# Substitutions in a minibinder against a Corynebacterium DUF1877 protein

The target is a DUF1877 family protein from Corynebacterium.

Target sequence: MIIPIYIAFHADDYTHLNSAAASERHTAIKDSIENKSRPITDIDVAFEDTIEALAETLDPSTASGIVFGTADWDGEDLTDGMRITTPEQVTEYAAALESLDPDEFDDPDPIDTLTDFYTAARDRGDAVAVYFN

Starting binder sequence: SEEEEEGLSEEERLEKLRKIARFRLKFEIMALLVSVEEKRGEGVDKEEIRKEIKELVNKIYSKLDEESLKKLREEYGGLWEELMEAYREYNQ

The two are predicted to dock like this:
């Protein structure tokens, strides 16, 4: 099963990796997964239902950004699936998630997980990478 | 790794990634169509709207091979037709 993995990058790391070769970004992602060197989470197979629910409640653009990230970070033909959300956008997504009433959702647990992750990332000033693993 | 067989062959993994990409494109199309309707209602310059539509259509044709494009149209045909209707309307 392939699912999105969320990884928070310090702003300084993000800035460096943005200008680095794609191989350095892949190495950083793999290190985060293998060595738990960065905050990391996932919502398992719930991501499809969650983006549908978020798109209905917020809007499709915000839902897609939260669940899949906003921009390609590898540029490849989608085979490695690495996307990125800037620290500024993370702040916006954290606010959007905080505005939700969990009682209005059939399954609030994945939304709670994303809310906790995005708000913590916002508080640190982090970017958030999404890697399909 | 090249030798790991943890439930998926490389071909199976590639197909699952392509399916996820098509699912993501569904929401990009939805987002574009919402944006077009909002900007139309606000009186935004038609050329700006046309550029946004063309960018997404060009992205789709540049990123998806023929088989993936066929699957996108089969899976999300209603959204695809709305996108192409907007494209035809704004593209002379």

All structures here are computed models, and the binding outcomes drawn from them are predictions, not measurements.

Step 1. The predicted affinity conferred by the binder substitutions I20->V and F23->K roughly equals that of the starting design, which remains the baseline. Both sit in helix 1. Lysine gives up the ring's contact with target I51 but forms salt bridges with target E48 and E52, while valine keeps target F132 and exchanges I2 and F47 for F68. The new charge pairs may offset lost hydrophobic packing.

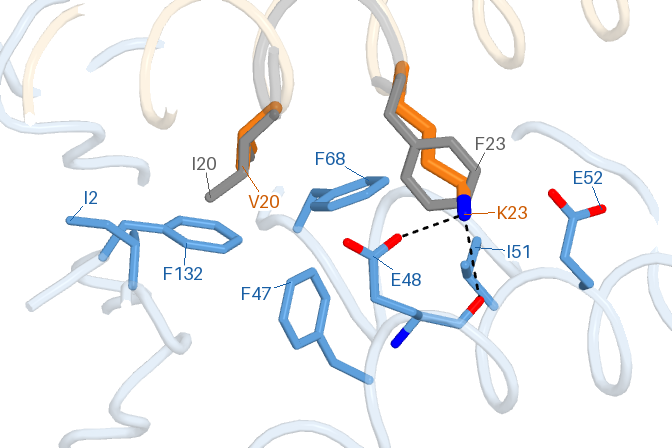
F23->K and I20->V with target I2, F47, E48, I51, E52, F68 and F132, showing old side chains in gray, new ones in orange and target residues in blue. The close-ups each come from a single predicted structure, whose polar contacts are dashed; the text follows the consensus of the predictions, so the two can differ.

Step 2. If we introduce L14->K, F23->L and E38->R, we see tighter predicted binding. Leucine retains target E48 and F68, K14 lets go of target T79, and position 38 makes no lasting contact in either form. Elsewhere, binder R24 and K59 pair with target D77, and binder K63 meets target L78. No single substitution can take the credit, and all three enter the baseline.

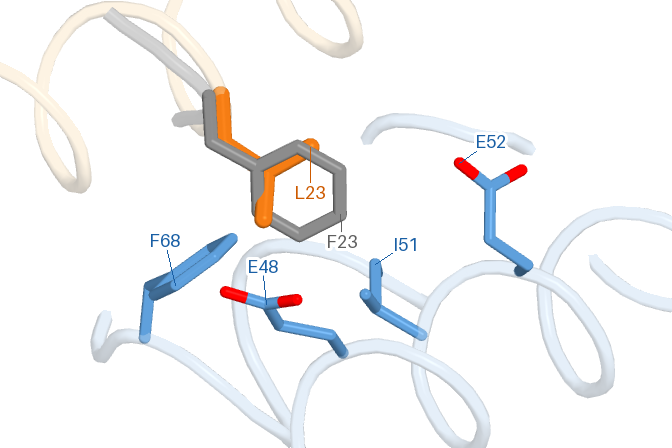
F23->L with target E48, I51, E52 and F68.

Step 3. Upon R24->Q, the complex is predicted to form far less readily. Glutamine still lies against target F68 but no longer reaches target R83, and target D77 loses its salt bridges to both binder R24 and K59. Arginine's reach and charge apparently outweigh any repulsion from target R83.

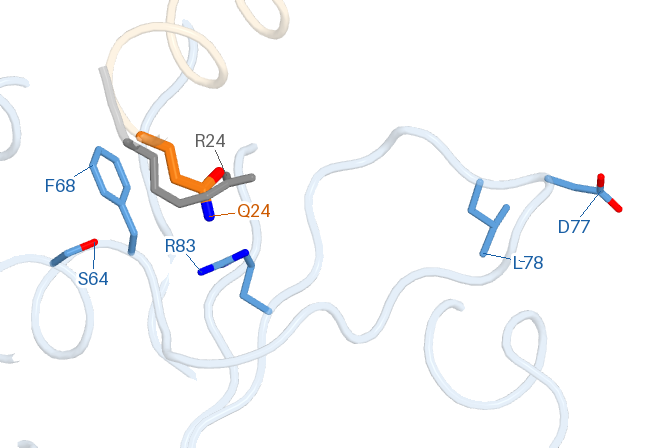
R24->Q with target S64, F68, D77, L78 and R83.

Step 4. The modelled affinity conferred by I20->F trails that of the baseline. The ring keeps target I2 and F132 and trades F68 for F47, while both salt bridges to target D77 disappear. A bulky residue here may alter how helix 1 sits.

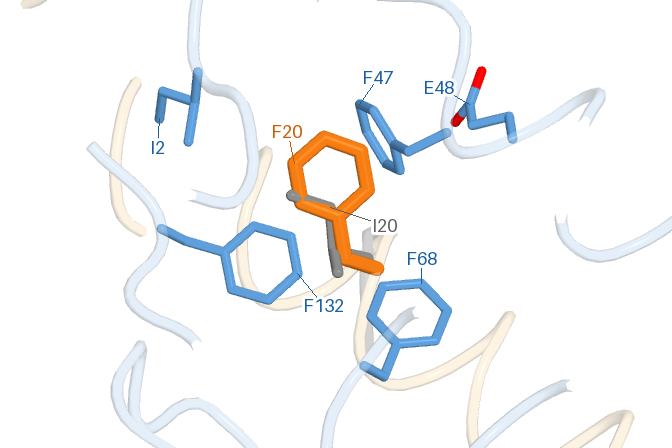
I20->F with target I2, F47, E48, F68 and F132.

Step 5. If we introduce I20->P, predicted binding tightens, and proline joins the baseline. It touches target F47 and F132, releasing I2 and F68. Binder R13 now hydrogen-bonds to the backbone of target G81 and rests on target Y131, and binder L17 also reaches G81. Proline often bends a helix, which may favor these contacts. The bridge from binder R24 to target D77 is lost, so that pair appears dispensable.

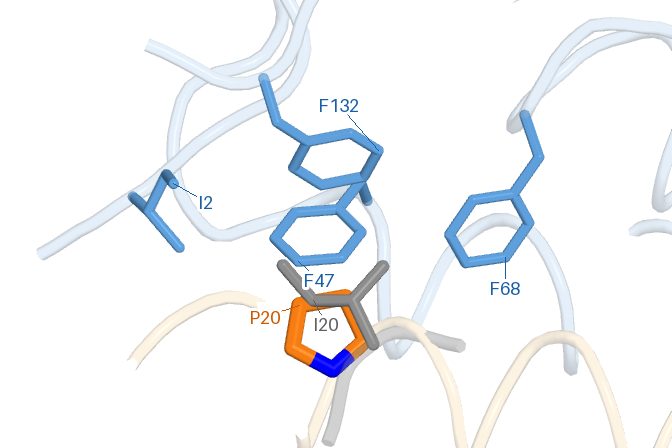
I20->P with target I2, F47, F68 and F132.

Step 6. Upon E4->M, K16->I and L23->W, the modelled complex forms far less readily. Loop position 4 stays off the interface, and I16 loses target I2. Tryptophan adds target F47, E52 and a hydrogen bond to E48, but the binder shifts, and its R13 parts from target G81, Y131 and F132. The local gains seem not to repay that loss.

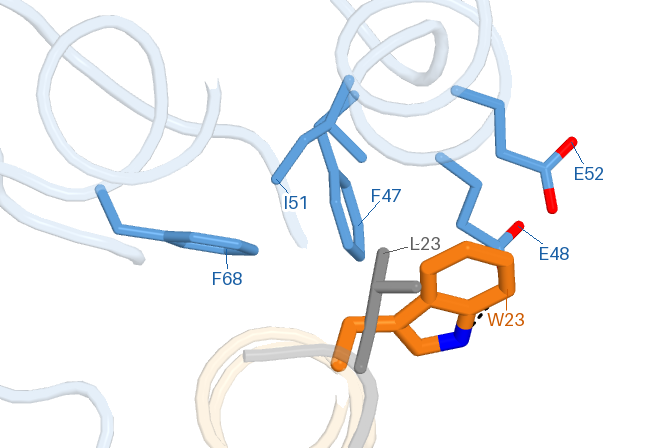
L23->W with target F47, E48, I51, E52 and F68.

Step 7. The computed affinity conferred by E5->Y and R13->V falls far below that of the baseline. Loop residue 5 moves from target M1 to I2. Valine's short, nonpolar side chain replaces neither arginine's hydrogen bonds to the target backbone at G81 and F132 nor its packing against Y131. This is the likelier cause, although the substitutions are not separated.

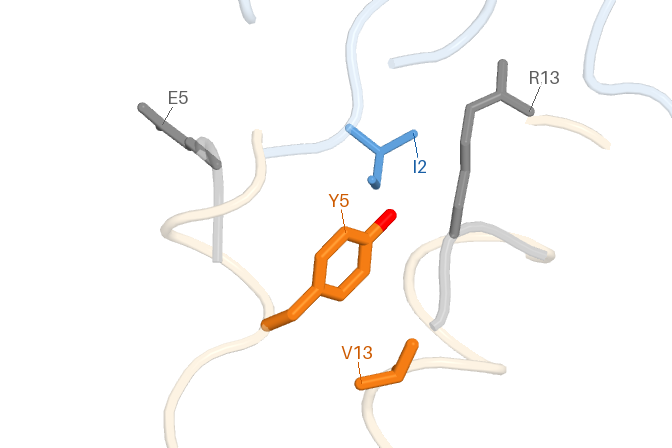
R13->V and E5->Y with target I2, the old binder superimposed on the new pose.

Step 8. If we introduce L17->F, we see much looser predicted binding. Leucine fits among target I2, G81 and F132, whereas phenylalanine keeps only I2. Binder R13, a helical turn away, also loses its backbone hydrogen bonds and target Y131, suggesting that the ring is too large for this site.

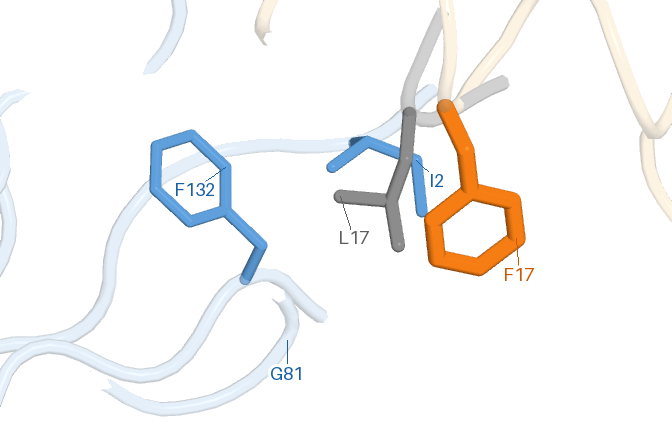
L17->F with target I2, G81 and F132.

Step 9. Upon E5->D, the complex is expected to form about as readily, and the baseline keeps E5. The shorter acid loses its touch on target M1, so this loop contact probably contributes little.

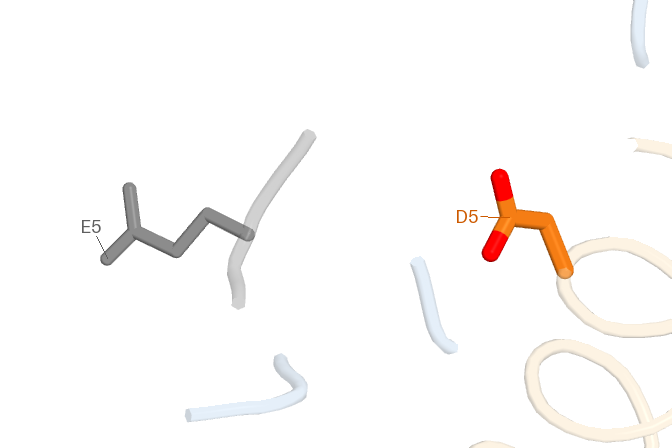
E5->D, the old binder superimposed on the new pose, with no target residue near enough to draw.

Step 10. The predicted affinity conferred by R13->Q, L17->K and L23->F lags far behind that of the baseline. The binder cannot be placed reliably, so there are no new contacts to interpret. Shortening residue 13 and putting a charge at hydrophobic position 17 are plausible causes.

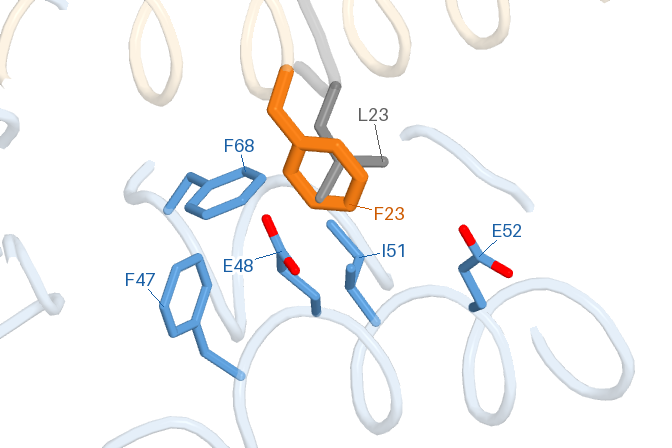
L23->F with target F47, E48, I51, E52 and F68.

Step 11. If we introduce K59->Y and S68->N, modelled binding is tighter, and both pass into the baseline. In helix 2, K59 by now has no stable partner, whereas tyrosine lies against target D72 and hydrogen-bonds to it. Binder E28 gains a salt bridge to target R83, though binder R13 loses its bond to target G81. Position 68, in helix 3, remains off the interface, making tyrosine the likelier, but unproven, contributor.

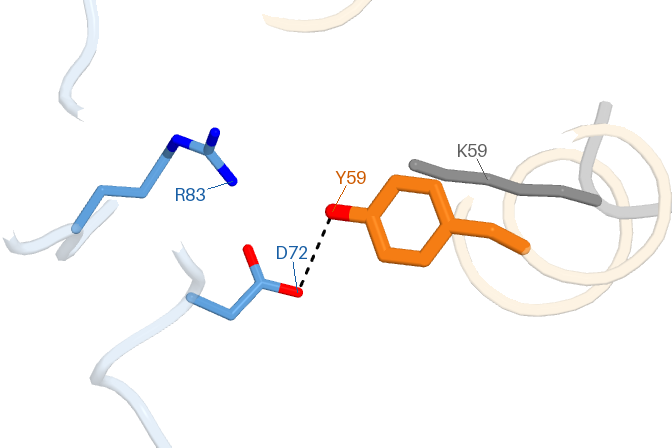
K59->Y with target D72 and R83.

Step 12. Upon P20->I and R24->K, the complex is predicted to form less readily. Isoleucine regains target I2 and F68, and lysine hydrogen-bonds to target S64 and the G69 backbone. However, binder R13, K19 and L23 lose target Y131, E48 and I51, respectively. The result agrees with the earlier preference for proline and leaves lysine's own effect unresolved.

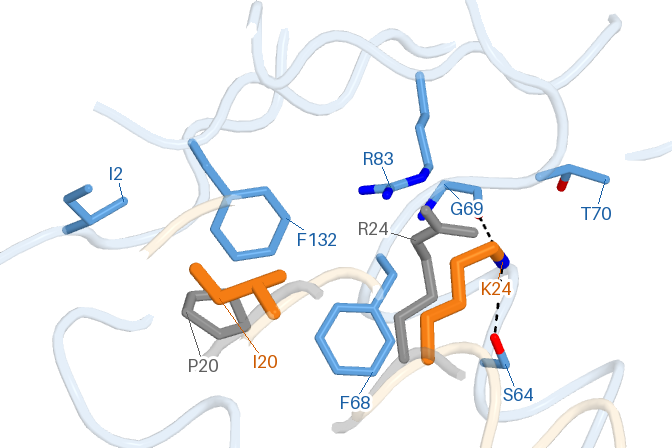
R24->K and P20->I with target I2, S64, F68, G69, T70, R83 and F132.

Step 13. The expected affinity conferred by P20->L, L23->E and E28->D trails the baseline's by a wide margin. E23 loses target I51 and places a negative charge beside target E48, probably repelling it. D28 lacks the bridge to target R83, L20 exchanges target F132 for I2 and F47, and binder R13 and L17 both lose packing.

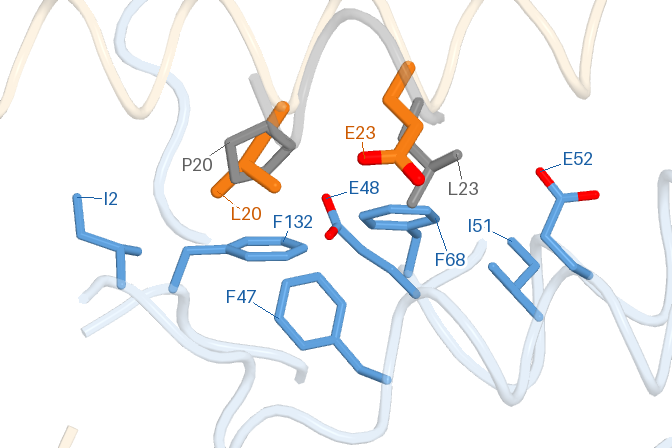
L23->E and P20->L with target I2, F47, E48, I51, E52, F68 and F132.

Step 14. If we introduce K14->Y, R24->Q and E28->R, predicted binding is far looser. No dependable arrangement of the complex emerges, so any explanation is tentative. R24->Q is costly alone in step 3, and E28->R turns a partner of target R83 into a like charge.

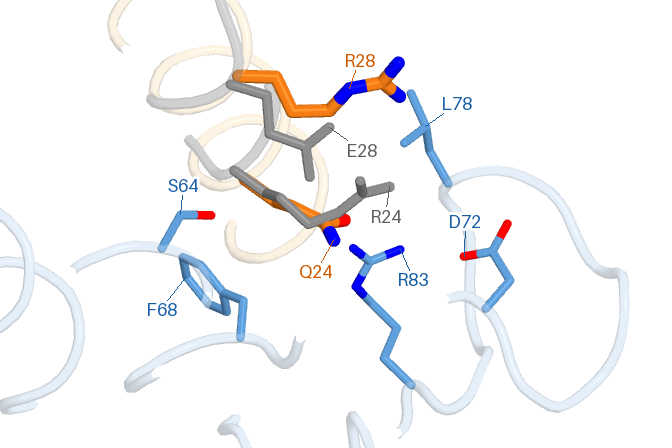
R24->Q and E28->R with target S64, F68, D72, L78 and R83.

Step 15. Upon K14->H, P20->N and R24->W, the modelled complex forms much less readily. H14 settles against target T79, N20 moves from target F132 to F47, and W24 adds target F132 to F68 and R83. Meanwhile binder R13, L17 and K19 lose target Y131, G81 and E48, respectively, which may outweigh the added packing.

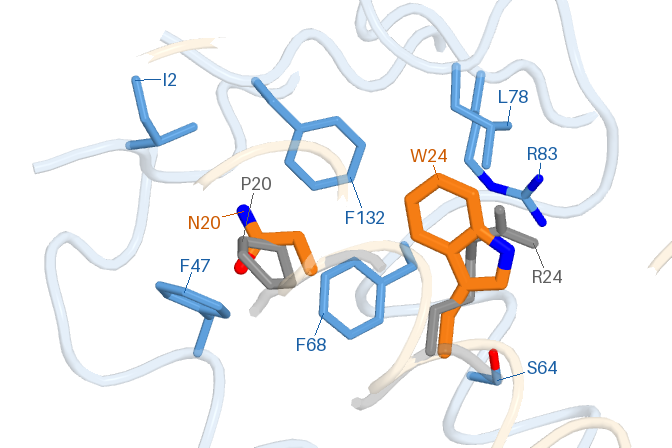
R24->W and P20->N with target I2, F47, S64, F68, L78, R83 and F132.

Step 16. The predicted affinity conferred by K14->F and K16->R is far below that of the baseline. K14 only grazes target T79 and K16 leans on target I2, but neither replacement holds a contact. The binder shifts, bringing its R18 to target I2 and D80 while its R13 loses target I2, Y131 and F132. Displacement of R13 again offers a likely explanation.

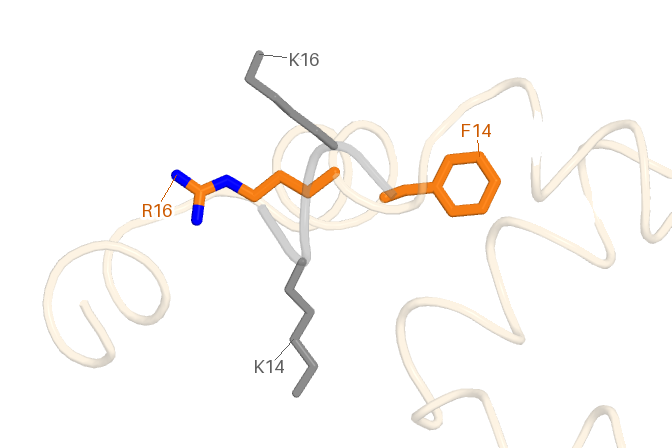
K16->R and K14->F, the old binder superimposed on the new pose, with no target residue near enough to draw.

The best design is that of step 11, which carries L14->K, I20->P, F23->L, E38->R, K59->Y and S68->N. Its interface is modelled with confidence, and it is predicted to bind far better than the start.

Final binder sequence: SEEEEEGLSEEERKEKLRKPARLRLKFEIMALLVSVERKRGEGVDKEEIRKEIKELVNYIYSKLDEENLKKLREEYGGLWEELMEAYREYNQ

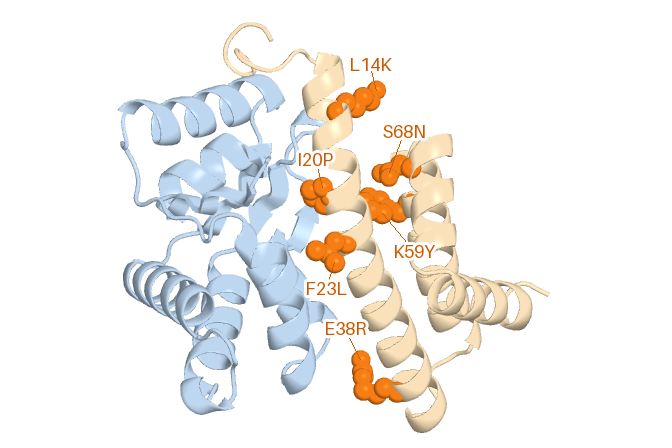
The final complex, with the target in pale blue, the binder in pale orange and side chains that differ from the start as orange spheres.

The predictions favor an interface carried mainly by binder helix 1. At one end, they favor arginine at 13 to reach target Y131 and the nearby backbone, leucine at 17 among target I2, G81 and F132, and proline at 20 against F132. Further along, the favored design sets L23 against target I51 and F68, and the long R24 against target F68 and R83. Binder K19, K26 and E28 complement the charges of target E48, E52 and R83. Binder K16 covers target I2, while the nonpolar F27, M30 and A31, never varied, cover the patch around target A55 and P60. From helix 2, Y59 offers a hydrogen bond and K63 a positive charge to target D72.

The predictions disfavor phenylalanine at binder positions 17 and 20 and glutamine at 24. Combined substitutions also argue, less directly, against an acid or tryptophan at 23 and against shortening or reversing the charge of E28. The most consistent warning concerns binder R13: once it rests on target Y131, every variant that loses this contact is predicted to bind more weakly, whatever it gains elsewhere.